User: The target is a DUF3553 domain-containing protein from Myxococcota.

Target sequence: MSKALKTGGEVDSYCTKCKMILNHRIIAMVGTTPVRVECSTCNSHHNYRPRMPGEKSSPTASGTGRSSPTPRVAKETRAAQAERERTQSWEKSIAGKALKDFRPYRISERFNEGDLLRHSKFGDGVVLRVIDAGKVEVLFKDDTRTLAQGIGA

Starting minibinder: GLEEKFEKVYKMVKEAAERAAKEVGIDLKKVYSLLDAVKPNIEDLVEENASEKAIKKFIKLIVSYLKNR

Advisor: All structures and outcomes here are computed predictions, which real binding may not follow.

User: What do binder substitutions L34F and A37Y do?

Advisor: In helix 2, L34 grazes target G134 and I151, while A37 rests against target K135 and A148. Computed binding goes down sharply. No reliable pose emerges, perhaps because one or both rings are too bulky here.

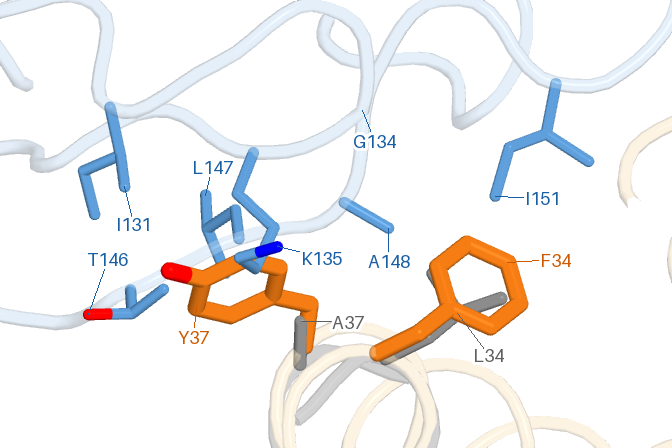
A37Y and L34F near target G134, K135, A148 and I151, with old side chains gray, new ones orange and target residues blue. Throughout, dashed lines are the polar contacts of just the one model drawn; the description keeps to bonds found in a majority of the models.

User: And L61M with Y65V, in helix 3?

Advisor: L61 brushes target I151 and G152; Y65 lies against target I151 and hydrogen-bonds to the target's G134 backbone. This variant comes out far behind in the prediction, with no dependable placement. Losing the ring may be responsible, though methionine could contribute.

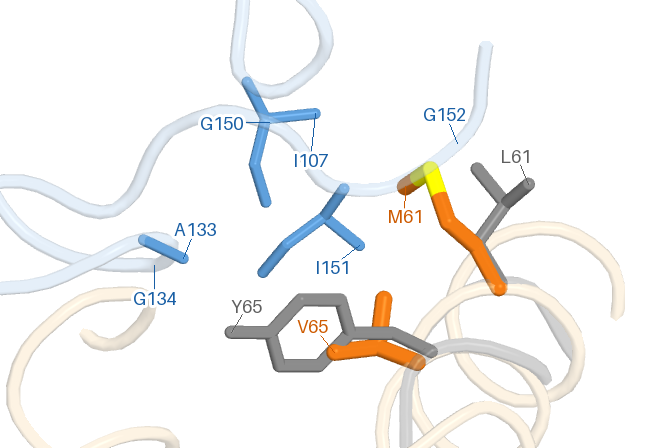
Y65V and L61M beside target G134, I151 and G152.

User: What about N41I alone?

Advisor: N41, in helix 2, hydrogen-bonds to target Y105 and contacts target I107. The substitution is predicted to be very harmful. The pose becomes uncertain, plausibly because isoleucine's side chain cannot make that hydrogen bond.

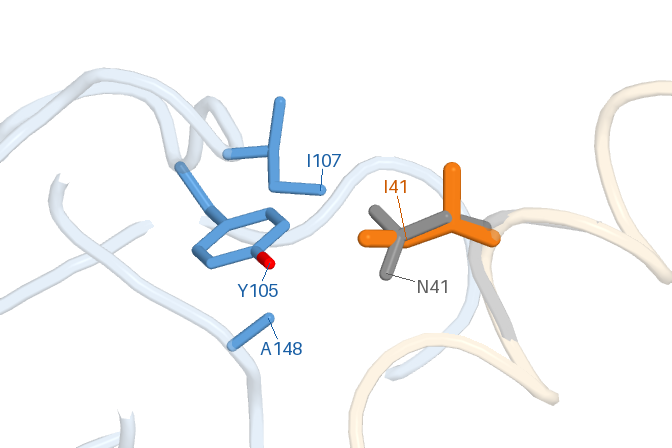
N41I with target Y105, I107 and A148.

User: How do F58I and I62T fare?

Advisor: From helix 3, F58 meets target I107 and I62 meets target I151. The pair is predicted to diminish binding. I58 has no lasting contact and T62 only skims I151. Binder A37 and V38 gain contacts with target L147 and I107 respectively, apparently too little to replace the lost hydrophobic packing.

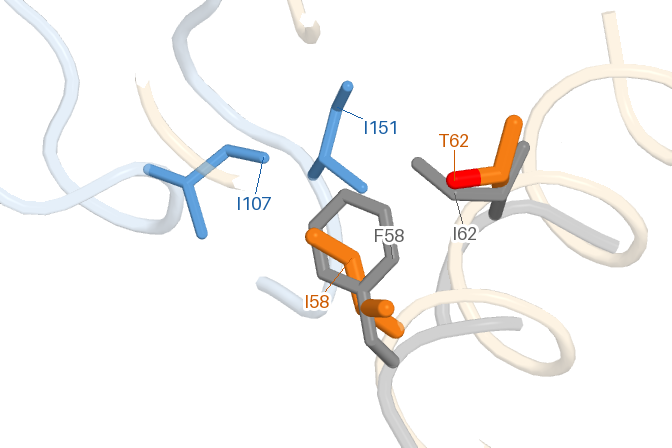
I62T and F58I with target I107 and I151.

User: What happens with S33Q and D44W?

Advisor: In helix 2, S33 hydrogen-bonds to target K135, and D44 forms a salt bridge with target K121. Computed binding drops steeply, and no clear pose remains. Disturbing either lysine's partner could explain it.

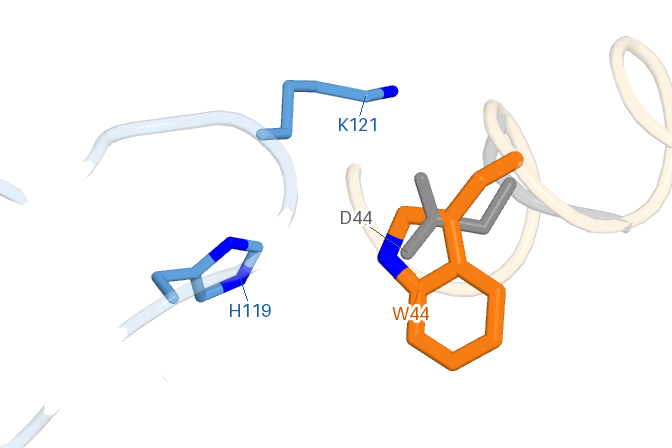
D44W near target H119 and K121.

User: And E47H with Y65I?

Advisor: E47, in helix 2, pairs with target K121, while Y65 engages target G134 and I151. The prediction puts this variant far behind, without a trustworthy pose. Suspicion again falls on removing the ring at 65, although a salt-bridging charge goes too.

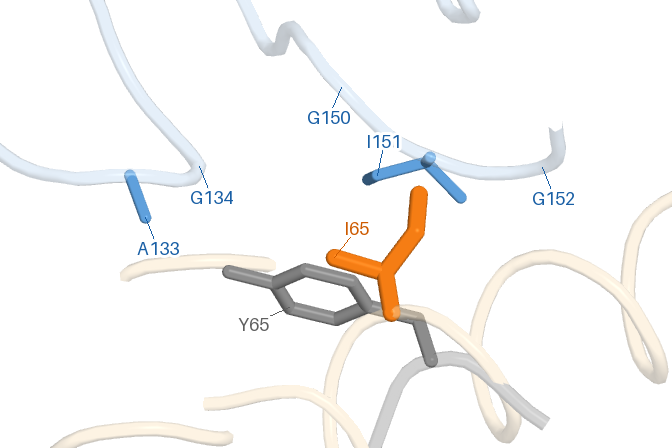
Y65I beside target A133, G134 and I151.

User: What does L34M do?

Advisor: L34 only just reaches target G134 and I151. The substitution is predicted to be harmless, with no real gain, so the starting design remains the incumbent. M34 settles against both residues, its flexibility probably letting it fit.

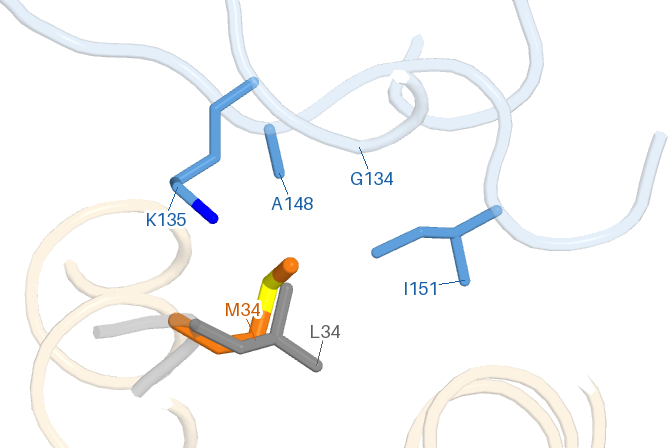
L34M near target G134 and I151.

User: How about D44E with Y65F?

Advisor: D44 pairs with target K121; Y65 touches target I151 and hydrogen-bonds to the target's G134 backbone. Computed binding goes up, making this the incumbent. E44 hydrogen-bonds to target S120, and F65 lies against G134 and I151. This largely nonpolar patch may prefer a ring without a hydroxyl, but either substitution could supply the gain.

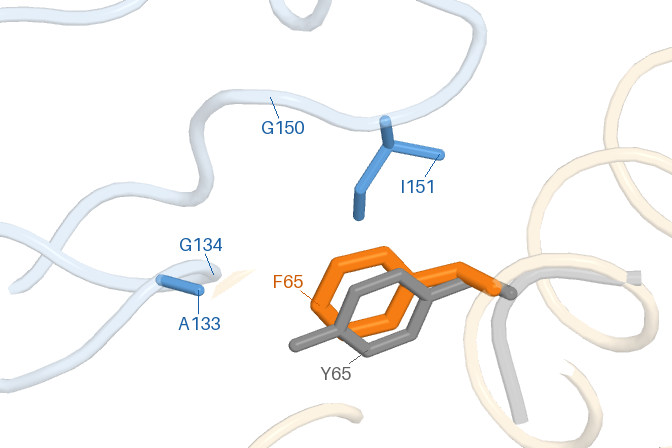
Y65F with target A133, G134, G150 and I151.

User: What follows from E3S and N41D?

Advisor: E3, in helix 1, has no consistent target contact; N41 engages target Y105 and I107. This variant comes out behind in the prediction. The binder shifts, bringing its S3 against target L22, its F6 against target M20 and L22, and its E7 into a hydrogen bond with the target's N23 backbone. D41 keeps I107 but loses the Y105 bond, a loss that may outweigh those additions.

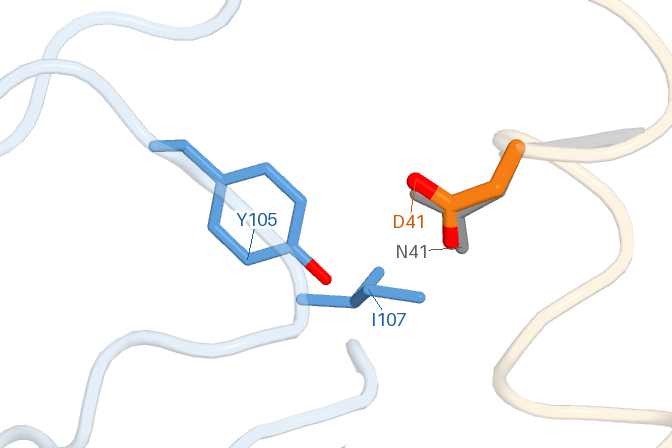
N41D beside target Y105 and I107.

User: And E47W with F65Y?

Advisor: E47 forms a salt bridge with target K121, and F65 covers target G134 and I151. Together the substitutions are predicted to be harmful. W47 finds no stable partner, and Y65 retains only I151. That fits a preference for phenylalanine without isolating it.

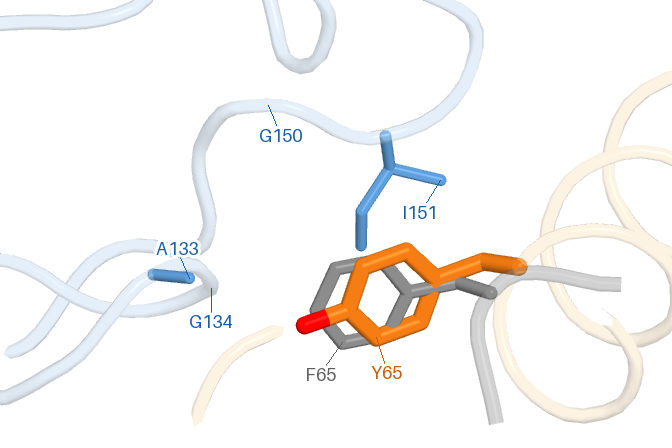
F65Y near target G134 and I151.

User: What about E3H and E47D?

Advisor: E3 lacks a regular partner on the target, while E47 pairs with target K121. The variant comes out ahead in the prediction, and both substitutions carry forward. Neither new residue holds a persistent target contact, so the contacts leave the gain unexplained.

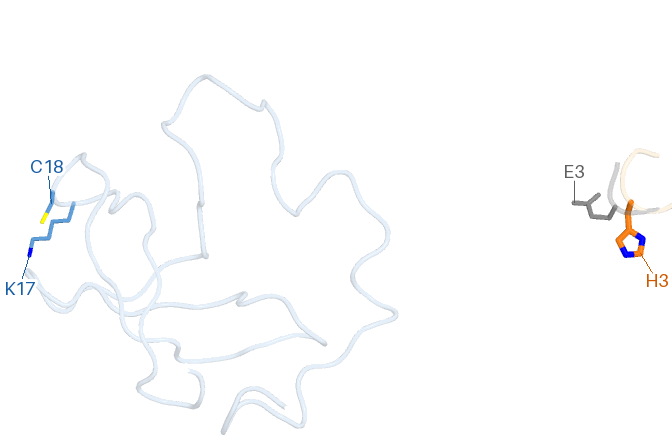
E3H with target K17 and C18.

User: How does N41H fare?

Advisor: N41 still hydrogen-bonds to target Y105 and leans on target I107. Computed binding goes down. H41 keeps only I107, although binder K39 gains hydrogen bonds to the target backbone at K17 and C18. Histidine probably cannot reproduce the amide's geometry toward Y105.

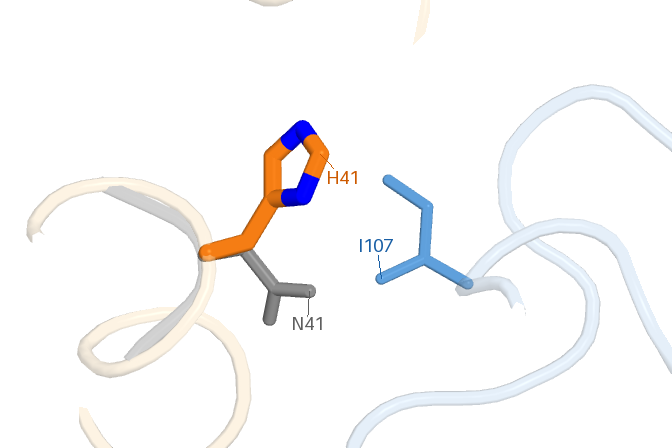
N41H beside target I107.

User: And P40G with F58Y?

Advisor: P40, in helix 2, sits against target F122, and F58 against target I107. The pair is predicted to diminish binding greatly, leaving no convincing pose. Glycine removes a nonpolar ring and loosens the backbone, while tyrosine adds a hydroxyl at a hydrophobic contact; either might be costly.

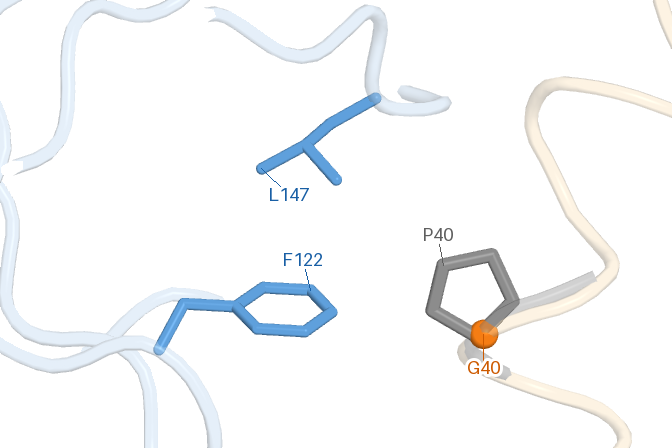
P40G near target F122 and L147.

User: What does E44V change?

Advisor: In the incumbent, E44 merely brushes target S120. Computed binding stays about level, so E44 is retained. V44 contacts target K121, which also pairs with binder D47. Target L147 trades binder A37 for P40, and binder F65 loses target A133. These changes may cancel, suggesting that 44 need not be acidic.

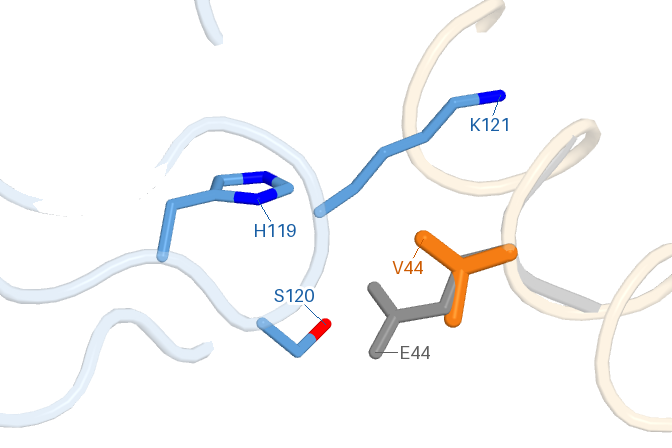
E44V with target H119, S120 and K121.

User: How about A37V and E43R?

Advisor: A37 nestles against target K135, L147 and A148, sharing a backbone hydrogen bond with A148. E43, also in helix 2, forms a salt bridge with target K121. This variant falls far behind in the prediction. V37 touches target K135, T146 and A148 without the backbone bond, and R43 only grazes target M20, I21 and L22. Valine may hold the backbones apart, and arginine may repel K121.

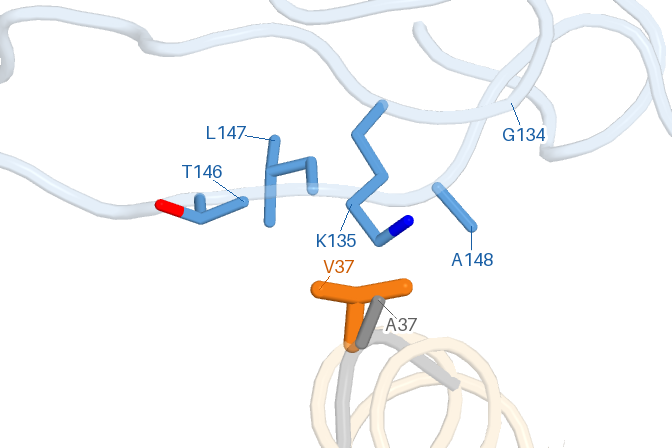
A37V among target K135, T146, L147 and A148.

User: And I62V with F65L?

Advisor: Both original residues touch target I151, and F65 also spans target A133, G134 and G150. Computed binding goes down heavily, and the binder cannot be placed with confidence. The smaller side chains probably cover this patch too poorly.

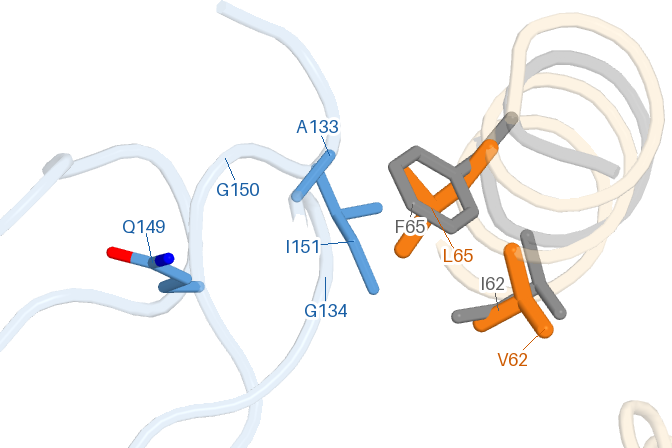
F65L and I62V near target A133, G134, G150 and I151.

User: What does R69Q do?

Advisor: R69, in the binder's terminal loop, lightly touches target A133 and G134. The substitution is predicted to boost binding and joins the incumbent. Q69 just skims A133, so contacts offer little explanation; removing positive charge in the region of target K135 might help.

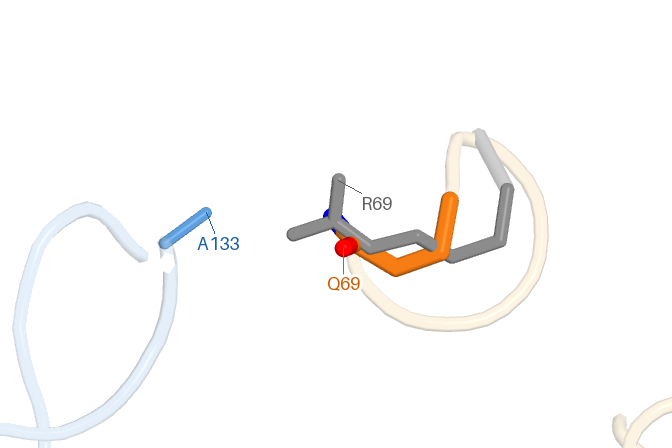
R69Q beside target A133.

User: And L61I?

Advisor: L61 makes glancing contact with target I151 and G152. The variant comes out about even in the prediction and is not kept. I61 sits more closely against both, but binder F65 loses target G150, possibly offsetting that.

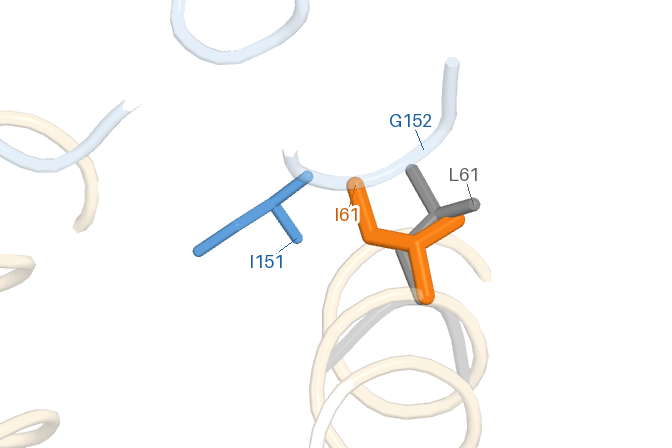
L61I with target I151 and G152.

User: Which design is best overall, and what does this target want?

Advisor: The incumbent carrying E3H, D44E, E47D, Y65F and R69Q comes out far ahead of the start in the prediction, with a confidently modelled interface.

Final sequence: GLHEKFEKVYKMVKEAAERAAKEVGIDLKKVYSLLDAVKPNIEELVDENASEKAIKKFIKLIVSFLKNQ

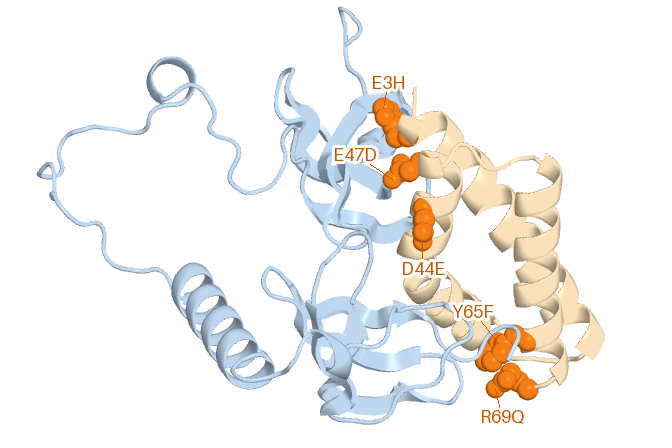
The whole final complex, with the target pale blue, the binder pale orange and side chains that differ from the start as orange spheres.

On binder helix 2, the predictions favor a small A37 that lets the backbone bond to target A148, P40 against target F122, and the N41 amide bonded to target Y105. Polar partners meet the target's lysines: binder S33 with K135, D36 with K17, and E43 with K121. On helix 3, they favor substantial hydrophobic side chains: F58 on target I107, I62 on target I151, and F65 across target A133, G134, G150 and I151.

Binder positions 34, 44 and 61 tolerate methionine, valine and isoleucine respectively, and the salt bridge from 47 appears dispensable. The predictions argue most directly against replacing N41. They also disfavor bulk at 37, glycine at 40, positive charge at 43 and smaller residues at 58, 62 or 65, though that evidence comes only from paired substitutions.